# Mutating a nanobody against thioredoxin domain-containing protein 17

A proline in a loop of the target, thioredoxin domain-containing protein 17, sits among aromatic side chains of the starting nanobody. Around it, the site includes glutamates, strand residues and a helix. All structures and effects described here are computational predictions, judged at the interface rather than measured.

Target sequence: MSAKQLACEGTEELFALIGENSHASRIFVLFTGQEDPATGKSWCPDCVRADPVIEKCITKMNQDDVFIYCVVGDRPTWKDPLSPFRTDPKLLLKAIPTLVKWNTHERLVEDQCANEELVSMLFEDN

Starting nanobody: QWQLVESGGGLVQAGGSLRLSCTASGFTISDYSVGWYRQTAGNEREWVAFIRLASSTLYADSVKGRFTISRDNAKNTVYLQMNSLKPEDTAVYYCAAKKFLSQTFSWGQGTPVTVSS

Numbering runs sequentially along each chain and follows no antibody scheme. Mutations are always in the nanobody, and each variant is compared with its parent, the best design so far.

## F50P

Computed binding goes down with F50P. In the parent, this CDR2 phenylalanine rests against target P37. Proline makes no lasting contact, and binder S56 also loses its hydrogen bond to target E9. The position probably needs a ring that reaches out to the target loop.

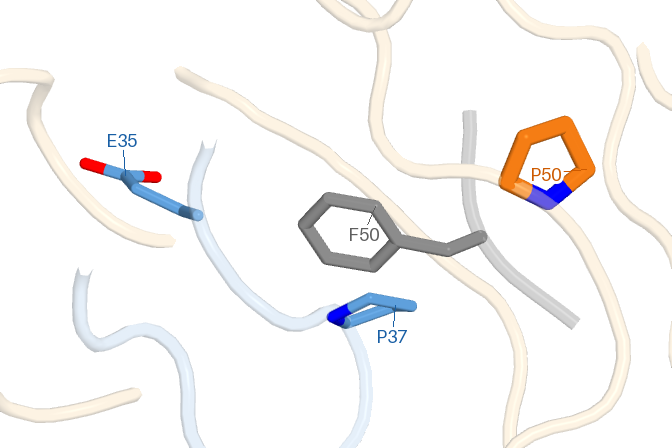
F50P beside target E35 and P37, with the old side chain gray, the new one orange and target residues blue. Dashes in these pictures mark polar contacts in a single prediction; only those that persist from model to model count as bonds in the text.

## S33N/F100L

S33N/F100L leaves predicted binding about the same, so the parent stays. In CDR1, N33 hydrogen-bonds to target E35, which serine only grazes, but binder R52 loses its salt bridge to that glutamate. In CDR3, L100 still meets target A7 and Y69 while giving up Q5, F67 and the backbone hydrogen bond to Y69. Gains and losses may cancel.

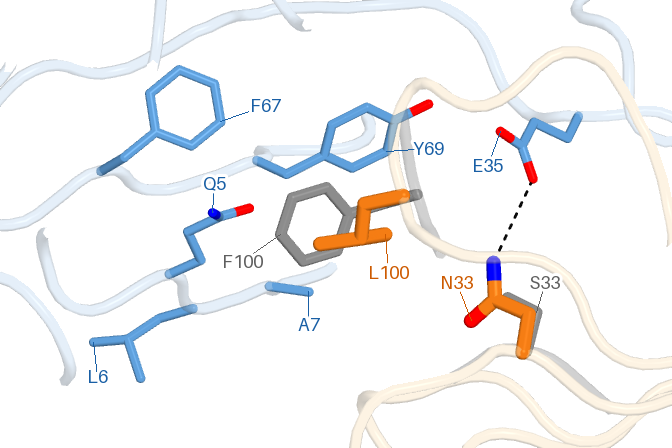
S33N/F100L with target Q5, A7, E35, F67 and Y69.

## F100Y/L101F

The predicted effect of F100Y/L101F is neutral, and neither mutation is kept. Y100 loses target Q5, F67 and the backbone hydrogen bond to Y69. F101 retains leucine's contacts between the target's helix and strand and extends to L30 and I58. This largely hydrophobic patch appears to have room for a bigger side chain.

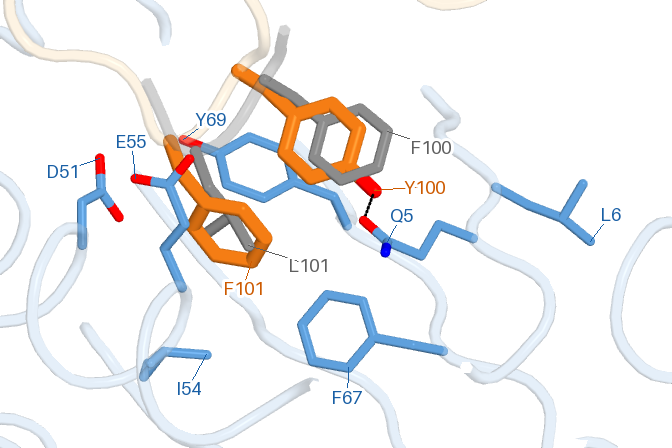
F100Y/L101F with target Q5, D51, I54, E55, F67 and Y69.

## L53V

L53V is expected to enhance affinity and becomes the parent. Leucine and valine at this CDR2 position both lie against A7 on a target strand, so the contacts do not explain the gain.

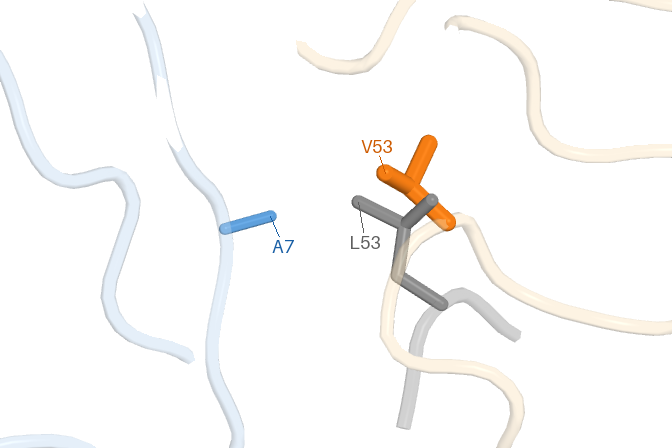
L53V next to target A7.

## F100W/Q103T

F100W/Q103T comes out behind in the prediction. W100 holds the backbone hydrogen bond to target Y69 but loses L6 and F67. In the current parent, binder Q103 leans on target K41 and hydrogen-bonds to D51, whereas threonine only brushes the surface. It may be too short to reach the aspartate, although either mutation could cause the decline.

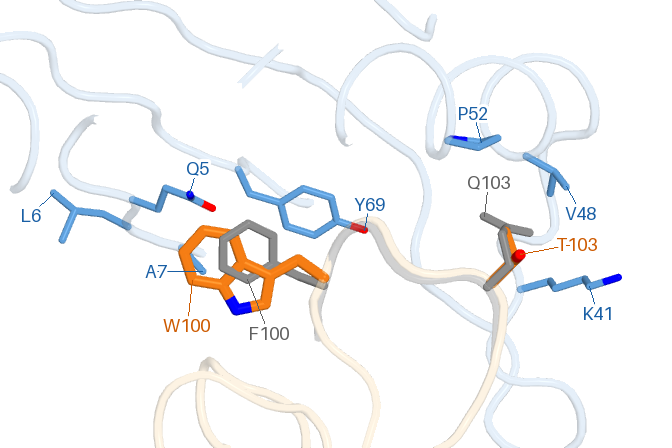
F100W/Q103T with target Q5, A7, K41, V48, P52 and Y69.

## F105N

F105N is computed to be strongly unfavorable. The CDR3 phenylalanine covers target G40, where the absence of a side chain lets a ring approach the backbone. Asparagine finds no stable partner. Binder K98 also leaves target G40, binder Q103 leaves target K41, and binder F100 loses its backbone hydrogen bond, suggesting that the ring helps position much of CDR3.

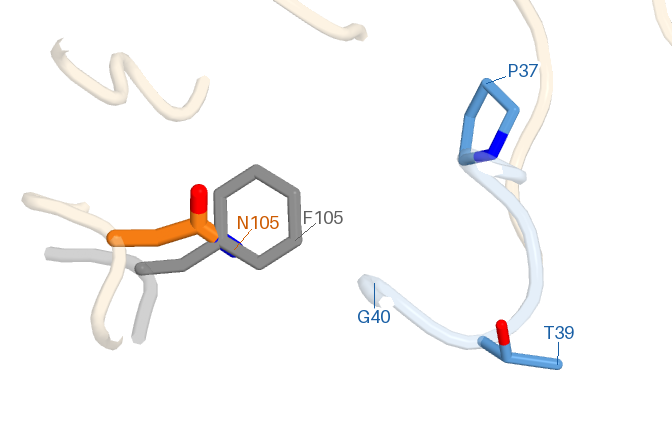
F105N near target P37, T39 and G40.

## S55G/Q103H

With S55G/Q103H, computed binding goes up, and both mutations are carried forward. H103 preserves the contact with target K41 and the hydrogen bond to D51, and adds packing against V48 and D51. G55 in CDR2 only skims target E9, while framework W47 loses target A38. A ring that both packs and hydrogen-bonds is a plausible benefit, but its effect cannot be separated from the glycine's.

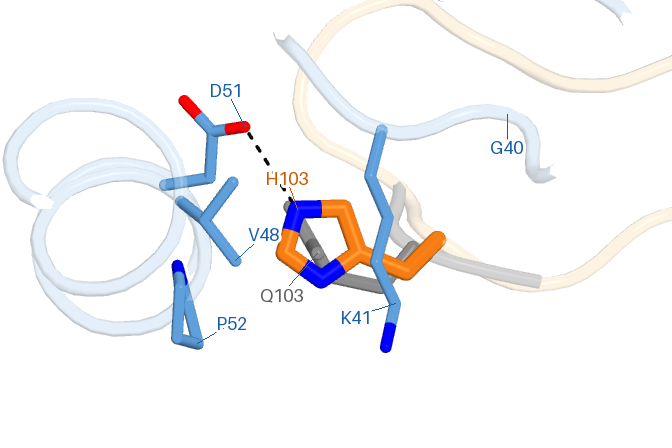
Q103H among target G40, K41, V48, D51 and P52.

## A54L/L101P

A54L/L101P is expected to reduce affinity sharply. L54 in CDR2 trades target E9 for A7 and E13. P101 still touches the acidic target residues D51 and E55 but loses the hydrophobic I54, F67 and Y69. That lost packing is a likely cost, though A54L may contribute.

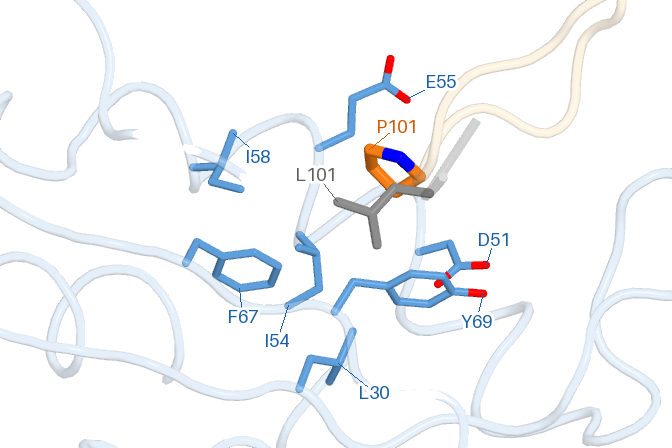
L101P with target D51, I54, E55, F67 and Y69.

## S33R

S33R has a large negative predicted effect. In this parent, S33 hydrogen-bonds to target E35, and arginine replaces that bond with a salt bridge. However, binder F50 loses target E35 and binder A54 loses target E9. The long side chain probably disturbs its neighbors more than the charge pairing repays.

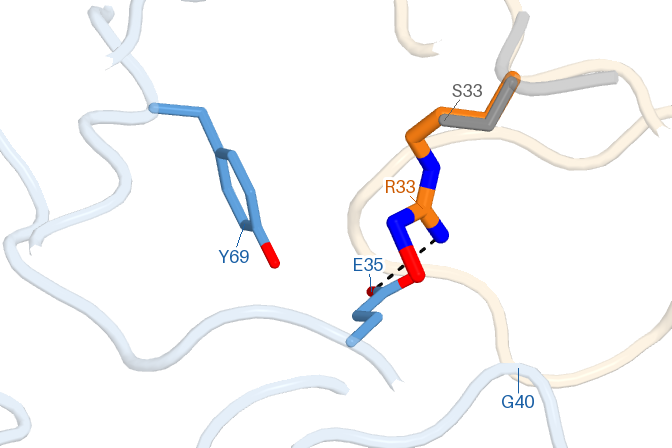
S33R with target E35, G40 and Y69.

## K99E/F100I

K99E/F100I comes out level in the prediction and is not kept. K99 in CDR3 has no persistent target contact, and its replacement puts a negative charge near target E55. I100 gives up target Q5, L6 and A7, keeps F67 and Y69, and makes a backbone hydrogen bond to Y69. Phenylalanine's broad coverage seems dispensable.

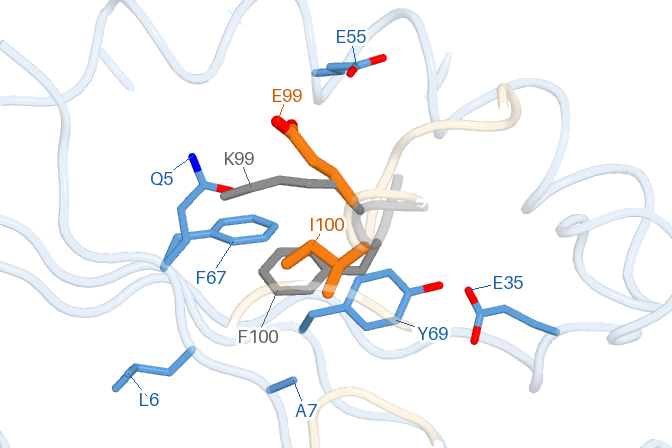
K99E/F100I with target Q5, L6, A7, E55, F67 and Y69.

## R52N/F100P

R52N/F100P is computed to be favorable and becomes the parent. In CDR2, a salt bridge to target E9 and packing against Q34 give way to a hydrogen bond from N52 to E9. P100 touches only target Y69, but binder V53 now reaches Y69 too, and binder L58 gains target Q34. Smaller side chains may let their neighbors settle closer, though neither mutation is tested alone.

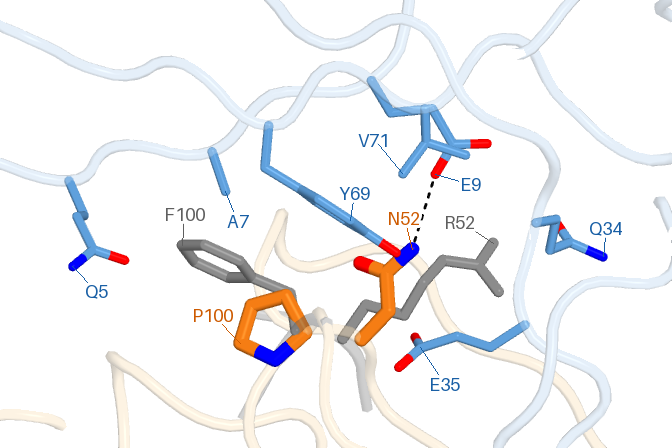
R52N/F100P with target Q5, A7, E9, Q34, E35 and Y69.

## S33Y/S56Y

Computed binding falls steeply with S33Y/S56Y. Y33 still hydrogen-bonds to target E35, but Y56 in CDR2 loses serine's bond to target E9. Although binder P100 gains a backbone hydrogen bond, binder F50, V53 and A54 lose target E35, Y69 and A7, respectively. As with S33R, bulk in place of serine appears to disrupt nearby packing, but either tyrosine could be responsible.

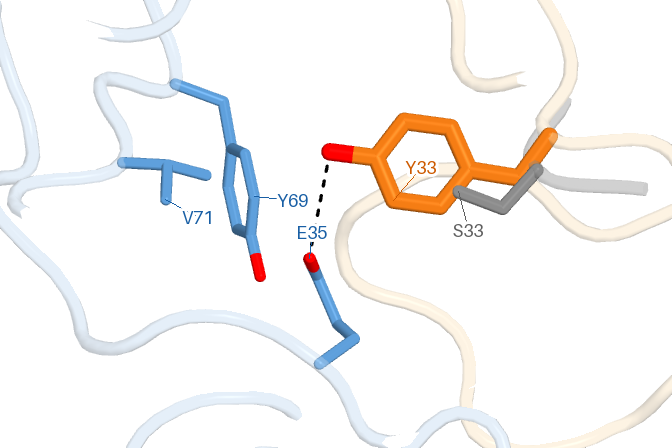
S33Y with target E35, Y69 and V71.

## S56A/H103Y

The predicted effect of S56A/H103Y is negative. A56 lacks the hydroxyl that bonds to target E9. Y103 adds packing against target P52 but hydrogen-bonds to the backbone of V48 instead of D51. Binder N52 and F105 gain contacts with target Q34 and T39, respectively, which apparently cannot offset the lost bonds to acidic residues.

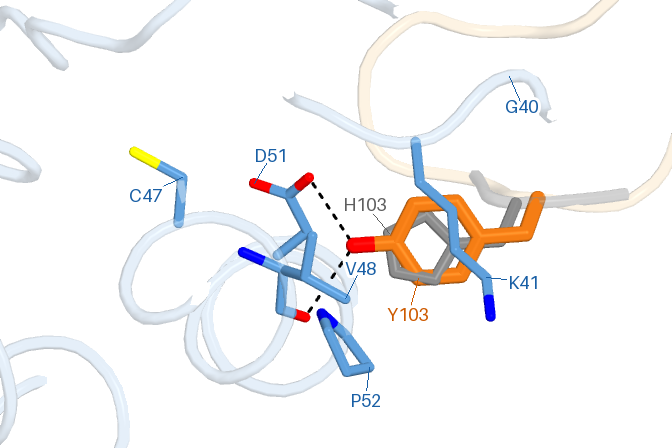
H103Y among target K41, V48, D51 and P52.

## K99G

K99G falls far behind in the prediction, and the nanobody can no longer be placed reliably on the target. Because K99 has no regular target partner, contacts do not explain this. Glutamate is tolerated here in K99E/F100I, so glycine's flexibility is a likelier cause than the missing positive charge.

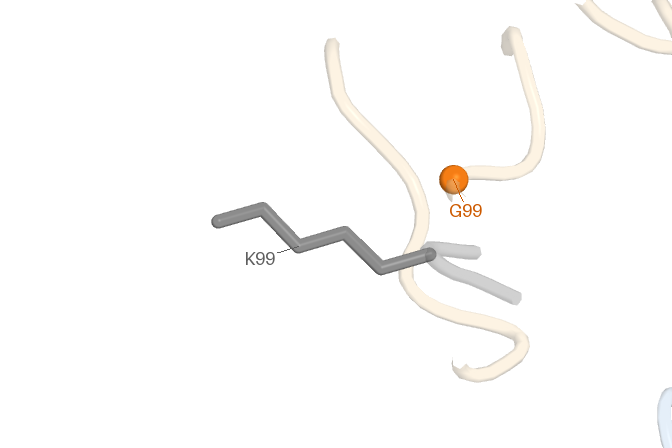
K99G, with no target residue close enough to be drawn.

## L101N

L101N is expected to reduce affinity greatly. The parent's leucine lies against target D51, I54, E55 and Y69, while the variant's modelled position is too uncertain to assign contacts. A polar amide probably cannot replace the hydrophobic packing, which fits the results of the variants carrying phenylalanine and proline here.

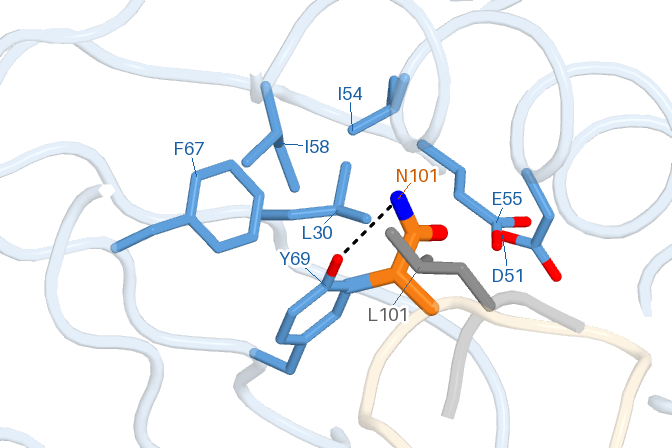
L101N with target D51, I54, E55, F67 and Y69.

## F50Y/S102D

Computed binding is essentially unchanged by F50Y/S102D, and the parent is retained. Y50 keeps the ring against target E35 and P37 and adds a hydrogen bond to E35. In CDR3, D102 replaces a lightly touching serine with a negative charge near target E55. Repulsion may offset the new bond, or both effects may be small.

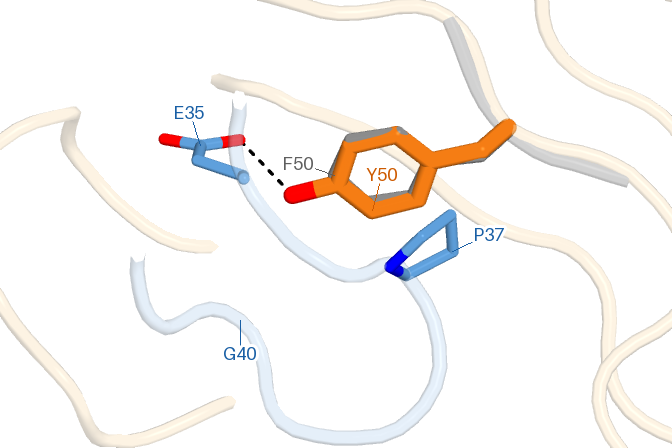
F50Y beside target E35, P37 and G40.

## The design carrying R52N/L53V/S55G/F100P/Q103H

The best design combines R52N/L53V/S55G/F100P/Q103H. It comes out far ahead of the start in the prediction, with a confidently modelled interface.

Final sequence: QWQLVESGGGLVQAGGSLRLSCTASGFTISDYSVGWYRQTAGNEREWVAFINVAGSTLYADSVKGRFTISRDNAKNTVYLQMNSLKPEDTAVYYCAAKKPLSHTFSWGQGTPVTVSS

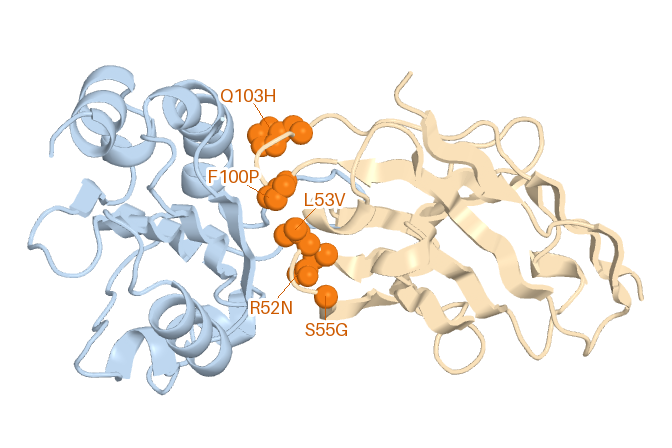
The whole final complex, with the target pale blue, the binder pale orange and side chains that differ from the start as orange spheres.

## What this target wants from a binder

The predictions favor aromatic rings at binder positions 50 and 105, covering target P37 and G40, and a sizable hydrophobic side chain at 101, against target I54 and Y69. Binder Y37, W47, L58 and K98 also engage the target loop, although no variant tests them.

Toward the acidic residues, the favored design uses compact hydrogen-bonding groups: binder S33 for target E35, N52 and S56 for target E9, and H103 for target D51. Valine is preferred to leucine at binder position 53. Position 100 accepts several side chains, and its proline, like G55, is supported only as part of a pair.

The predictions argue against bulky residues at 33, proline at 50, glycine at 99, and asparagine at 101 or 105. Paired mutations also suggest avoiding proline at 101 and keeping serine at 56. An added salt bridge or a larger side chain does not guarantee better computed binding, especially when the surrounding contacts suffer.